# Reshaping a helical minibinder against CutA

An arginine projects from a helix of the bacterial divalent-cation tolerance protein CutA, offering a binder both a charged tip and a long aliphatic stem. Our starting design, a 76-residue minibinder, meets it with two helices.

Target sequence: MGANCSEVVVFVTAATAEEAERLGLIIVESRLAACANVLNGIRSIFRWENKVNVENECLMLIKTTLERYPELEAVIRRHHSYSIPEIIALPVIAGSAPYLKWVRDETRK

Starting binder: SNREEIERDERLERLLQEVIELDRRNLRTLRERLAAGEGNPERVREQIEAAERIAREDREELAAVQRRLREQRAQQ

In silico complex, binder last:
């Protein structure tokens, strides 16, 4: 992650919308994330155990901070039905100041 | 304070009740997916097994929170 980034967007895939919503409730309630958007109906094409799979999945866009990311990842991994869940963070290189402040405020311990 | 602890545990209780309902719906969705032959069946079965463990753990945590609330309320 970039040295200048304090806010991140974390991409997480889940098997179902229910799983994604469950994860979202947990991480927002615990202030590990300010917001989780749940996008149902994605099509995922990937190789797993030497076979190409096509599956319906759900995508989460999670807004949080670099400081909270390690604990966020750990909680998601603990509560995720996948053994190897997709969890990646991208830096927010620019955003509206009031929104980014809100993200920082809502993820403070 | 004991009051702050009770309020925190009451929020946790409500969260776990919502989470447990999502666990039930999640399992129903996954089982329907398996029955319909959607996706890779080995992956879907693994997802069901993990979701069953998670649901069991959530119910256990709710019970523990409820026991703690009874003890805390008895102190006040």
């Amino acid at each position: 992650m970039g040295a200048n980034c304090s806010e991140v967007v974390v991409f997480v895939t889940a098997a179902t919308a229910e799983e994604a919503e469950r994860l979202g409730l947990i991480i927002v309630e615990s202030r590990l994330a300010a917001c989780a958007n749940v996008l149902n109906g994605i099509r995922s094409i990937f190789r797993w155990e030497n076979k190409v799979n096509v599956e319906n999945e759900c995508l989460m866009l999670i807004k949080t901070t670099l400081e909270r990311y390690p604990e966020l990842e750990a909680v998601i991994r603990r509560h995720h039905s996948y053994s190897i869940p997709e969890i990646i963070a991208l830096p927010v290189i620019a955003g509206s100041a009031p929104y980014l402040k809100w993200v920082r405020d809502e993820t403070r311990k | 304070s004991n009051r702050e602890e009770i309020e925190r545990d009451e929020r946790l209780e409500r969260l776990l009740q919502e989470v447990i309902e999502l666990d039930r719906r999640n399992l129903r969705t996954l089982r329907e997916r398996l029955a319909a032959g959607e996706g890779n069946p080995e992956r879907v079965r693994e997802q069901i097994e993990a979701a069953e463990r998670i649901a069991r753990e959530d119910r256990e945590e709710l019970a523990a929170v409820q026991r703690r609330l009874r003890e805390q309320r008895a102190q006040q």

All structures and binding effects described here come from a predictive model, and none is measured at the bench.

That arginine, target R22, forms salt bridges with binder D23 and D58 and lies against binder V19 and L22. The binder's first helix runs from target E29 toward the loop carrying A15 and T16, while its second reaches target S81, Y82 and the strand residues F46, W48 and E55. Each step alters the running best, and substitutions carry forward only when they improve on it.

## Step 1: I54→F

Binder I54, on the second helix, only grazes target R22, H79, H80 and S81. Phenylalanine is predicted to strengthen binding and joins the running best. Its ring rests against R22, H79 and H80, probably because a broad, flat side chain fills space that isoleucine leaves open and suits the planar groups of arginine and histidine.

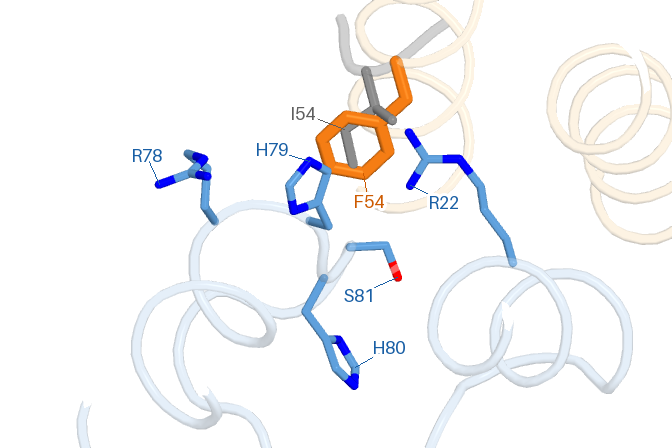
I54→F is shown with the old side chain in gray, the new one in orange, and target R22, R78, H79, H80 and S81 in blue. The close-ups each come from a single predicted structure, whose polar contacts are dashed; the text follows the consensus of the predictions, so the two can differ.

## Step 2: A63→V

Binder A63 lies late in the second helix, without lasting contact with CutA. Predicted binding is essentially unchanged, so alanine stays. Valine also finds nothing on the target to hold.

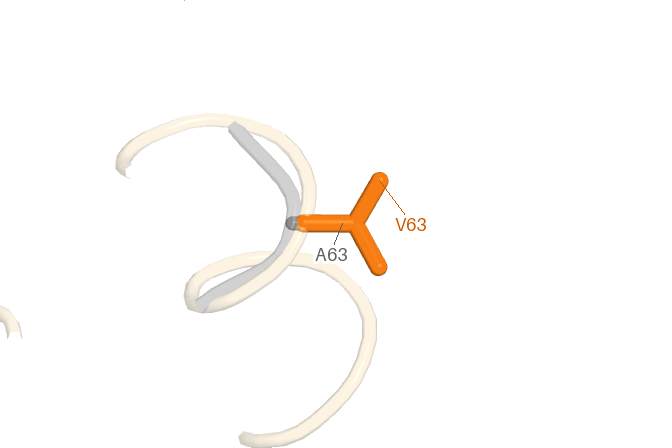
A63→V, with no target residue near enough to draw.

## Step 3: R33→F

Binder R33, toward the end of the first helix, hydrogen-bonds to the backbone of target A15. The substitution is computed to be unfavorable and is dropped. Phenylalanine merely brushes target A15 and T16, and binder N40 loses its hydrogen bond to target N53. An exposed backbone seems better served by a long hydrogen-bond donor than by a ring.

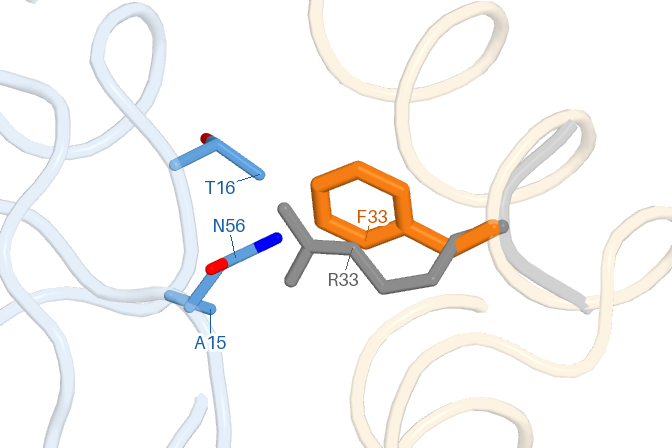
R33→F beside target A15, T16 and N56.

## Step 4: N2→L

N2, at the binder's amino terminus, has no regular partner on the target. Leucine is predicted to be harmless but brings no gain, and it is not kept. It too remains clear of the interface.

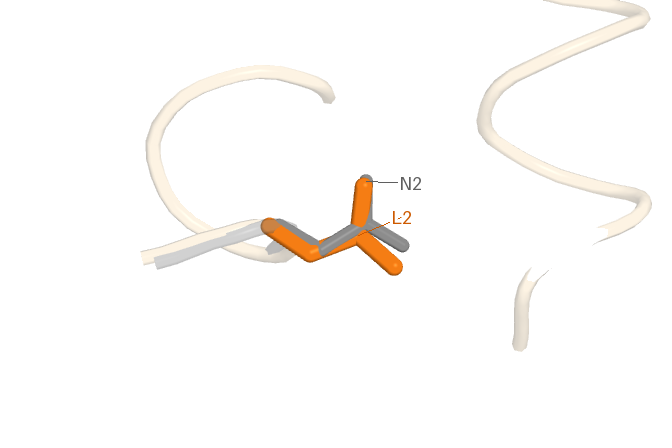
N2→L, with no target residue in drawing range.

## Step 5: E18→R

The binder's E18, on the first helix, leans on target L25. With arginine the design is more likely to bind, by the model, and becomes the running best. R18 touches the same leucine, so the contacts do not explain the gain. One possibility is that it helps to remove a negative charge facing a target helix rich in glutamates.

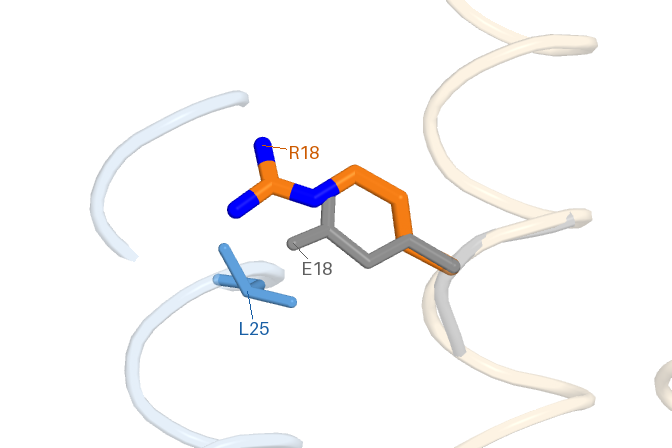
Binder E18→R next to target L25.

## Step 6: R25→E + N26→T + Q47→K

On the first helix, binder R25 and N26 both touch target E18, and N26 hydrogen-bonds to target T16. Binder Q47, on the second, sits against target A15, S81 and Y82. Predicted binding is sharply reduced, and all three substitutions are discarded.

Binder E25 now puts an acid beside target E18, T26 trades the T16 bond for one to the backbone of target E19, and binder T29 loses its bond to target E18. New salt bridges, from binder K47 to target E55 and binder R18 to target E21, do not compensate. Repulsion and disturbed hydrogen bonding are plausible causes, though no single substitution can be blamed.

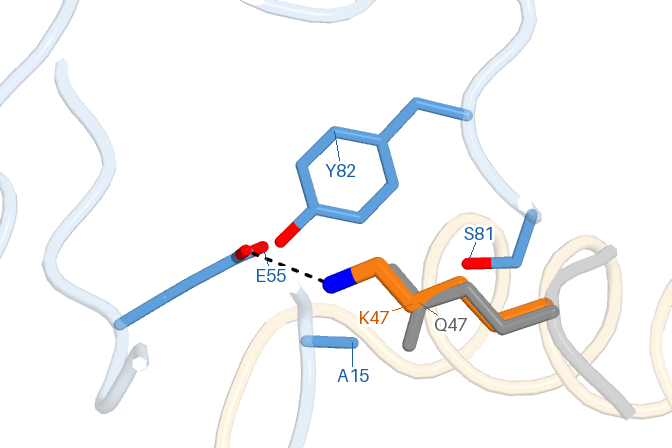
Q47→K among target A15, E55, S81 and Y82.

## Step 7: R33→Y

Tyrosine replaces the binder arginine that bonds to the backbone of target A15. This is predicted to weaken binding, so R33 remains. The ring only skims target A15, T16 and N56, although binder E38 gains links to target R43 and N56. Even with a hydroxyl, an aromatic side chain apparently cannot place a donor where flexible arginine does.

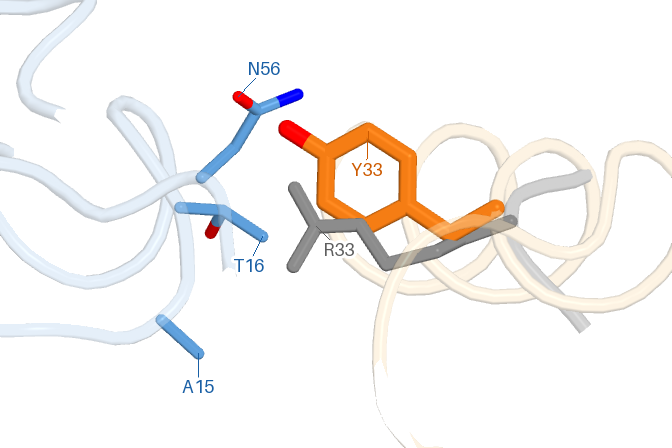
R33→Y beside target A15, T16 and N56.

## Step 8: Q66→R

Binder Q66 sits far along the second helix, off the interface. The substitution is computed to be neutral, and the running best stands. Arginine finds no steady partner despite its length.

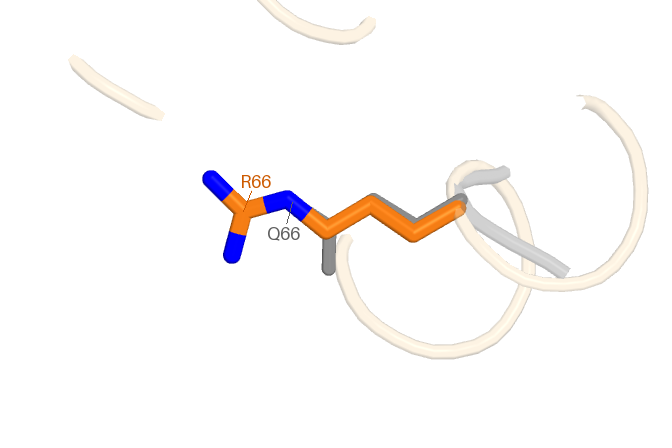
Q66→R, with no target residue close enough to show.

## Step 9: L15→I + R18→I + N26→S

All three sit on the binder's first helix: L15 touches target L25 and E29, R18 touches L25, and N26 bonds to target T16 while resting on E18. The combination is predicted to be harmful and is set aside.

I15 loses touch with L25, whereas I18 retains it. S26 keeps the T16 bond but no longer reaches target E18, which also loses its bond from binder T29. Binder R11 gains a salt bridge to target E29. Looser packing along the helix may be responsible, but the three effects cannot be separated.

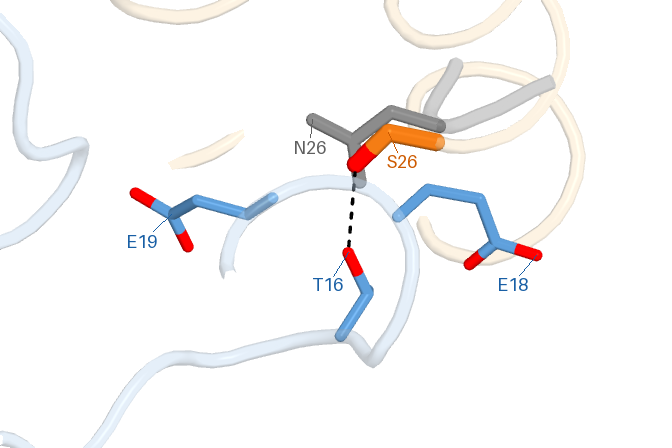
N26→S with target T16, E18 and E19.

## Step 10: R25→K

Binder R25 lies against target E18. Lysine leaves predicted binding about where it was, so arginine is retained. K25 makes the same contact, suggesting that either long, positive side chain suits this acidic neighbor.

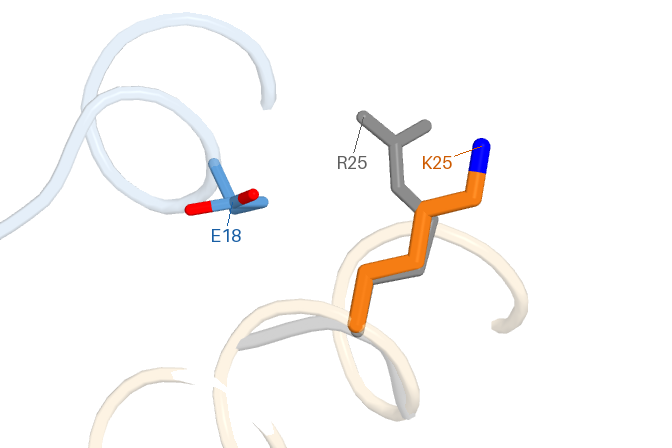
R25→K next to target E18.

## Step 11: E42→D

Binder E42, early in the second helix, sits near another acid, target E49. By the model, the variant is no more or less likely to bind, and it is not adopted. The shorter aspartate withdraws from E49 without gaining a partner, so that repulsion probably costs little.

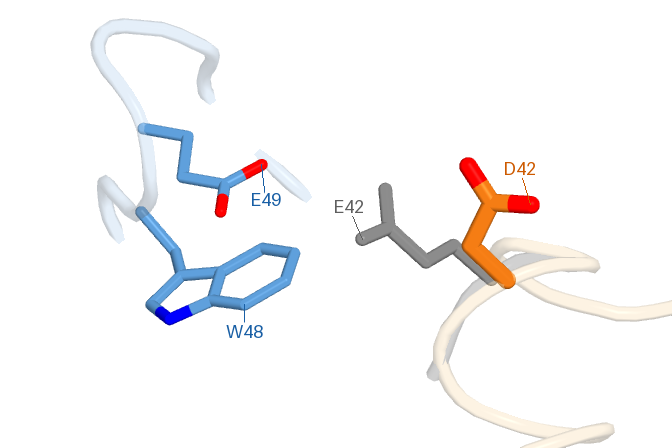
E42→D near target W48 and E49.

## Step 12: R18→A

Binder R18 rests on target L25. Trimming it to alanine is predicted to be harmless, though without a gain R18 stays. Alanine hardly reaches L25, which suggests that step 5 owes more to losing glutamate than to anything particular about arginine.

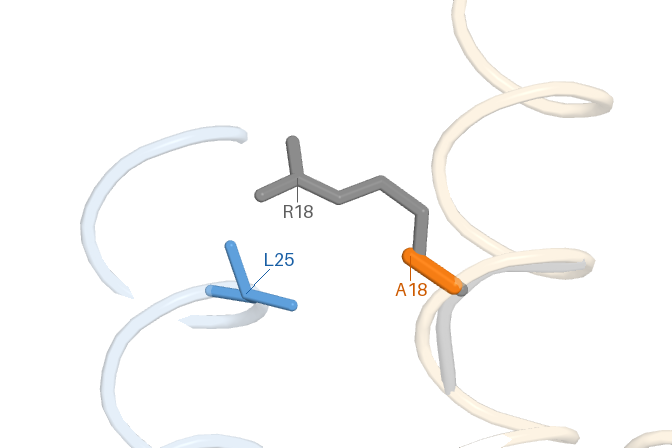
R18→A next to target L25.

## Step 13: V19→A + F54→L + Q66→R

Binder V19 and F54 meet target R22 from different helices, F54 also covers target H79 and H80, and binder Q66 has no partner. Together the substitutions are computed to be unfavorable, and none is kept.

A19 scarcely meets R22, L54 holds only H79, and binder Q47 slips off target A15. Since Q66→R alone is neutral, thinner packing around R22 is the likely cause, with the shares of positions 19 and 54 unresolved.

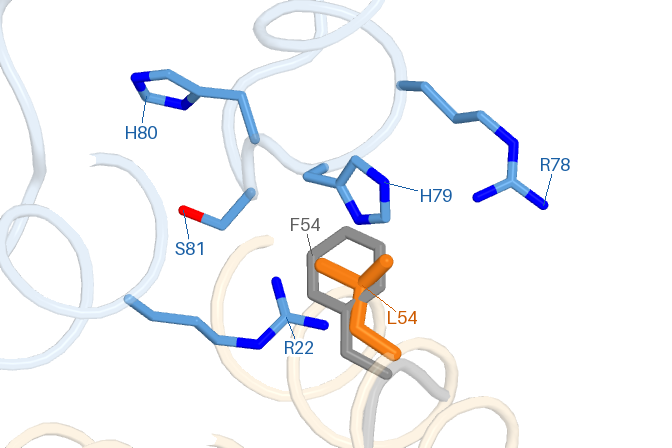
F54→L among target R22, R78, H79, H80 and S81.

## Step 14: E61→D

Binder E61, on the second helix, makes no persistent target contact. Predicted binding is effectively unchanged, as is the running best. Aspartate preserves the charge and is equally unengaged.

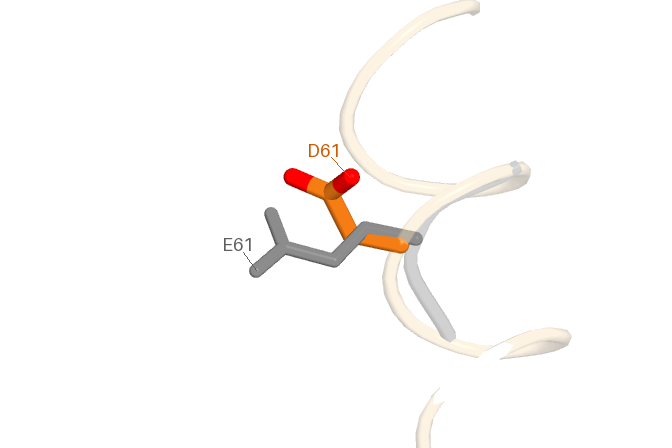
E61→D, with no target residue near enough to include.

## Step 15: N26→K

Binder N26 hydrogen-bonds to target T16 and nestles against target E18. With lysine the design is far less likely to bind, by the model, and is rejected. The prediction settles on no reliable arrangement, so there are no new contacts to read. Although a positive charge might seem attractive near glutamates, this spot probably needs asparagine's compact shape and hydrogen-bond geometry.

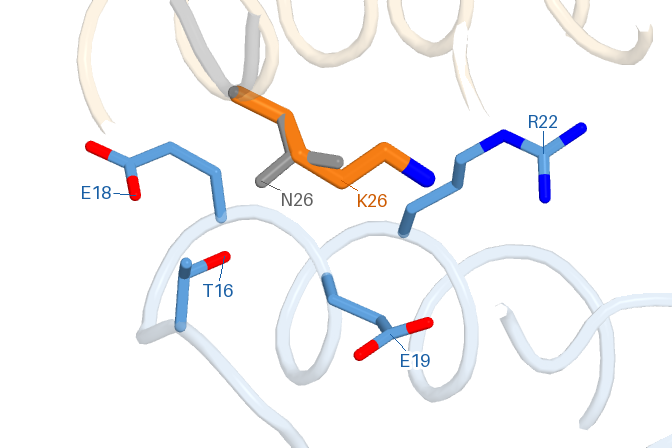
N26→K with target T16, E18, E19 and R22.

## Step 16: V19→L + R59→K + E61→D

Binder V19 touches target R22, while binder R59 and E61 on the second helix lack stable partners. Predicted binding is improved, and all three substitutions enter the running best.

L19 keeps R22 and extends to target L25 and I26, whereas K59 and D61 stay off the interface. Added hydrophobic packing is a reasonable explanation, especially as E61→D alone is neutral, but no variant isolates V19→L from R59→K.

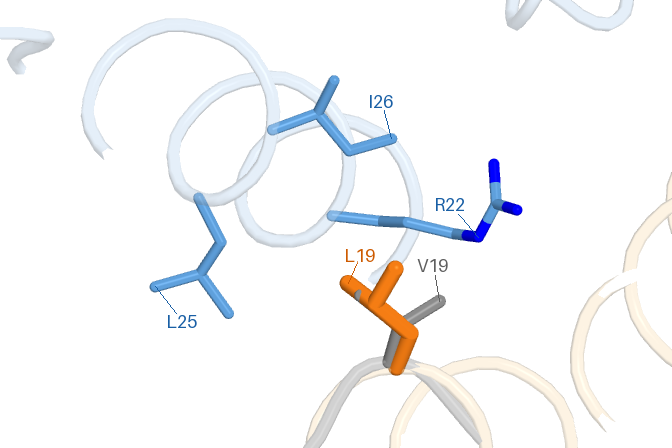
V19→L against target R22, L25 and I26.

## What CutA wants from a binder

The overall best design carries E18→R + V19→L + I54→F + R59→K + E61→D. Its interface is confidently modelled, and its predicted binding is much improved over the start.

Final binder: SNREEIERDERLERLLQRLIELDRRNLRTLRERLAAGEGNPERVREQIEAAERFAREDKEDLAAVQRRLREQRAQQ

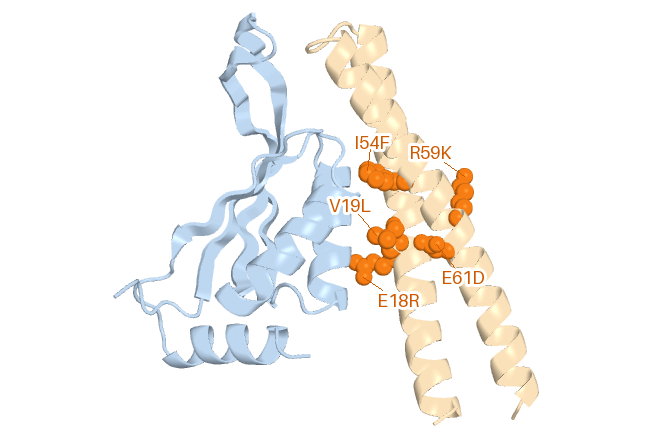
The whole final complex, with the target pale blue, the binder pale orange and side chains that differ from the start as orange spheres.

The predictions favor enclosing target R22. That means an aromatic ring at binder position 54 that also meets target H79 and H80, and probably a leucine at 19 reaching target L25 and I26. Binder L22, D23 and D58 complete the enclosure, and binder R43 engages the target's strands, though these four are never varied.

Near target A15, T16 and E18, the model prefers well-fitted polar groups on the binder: asparagine at 26, arginine at 33, and arginine or lysine at 25, with the hydrogen bond from T29 intact. It disfavors lysine at 26, phenylalanine or tyrosine at 33, glutamate at binder position 18, and shrinking 19 and 54 together. Single substitutions away from the interface make little predicted difference.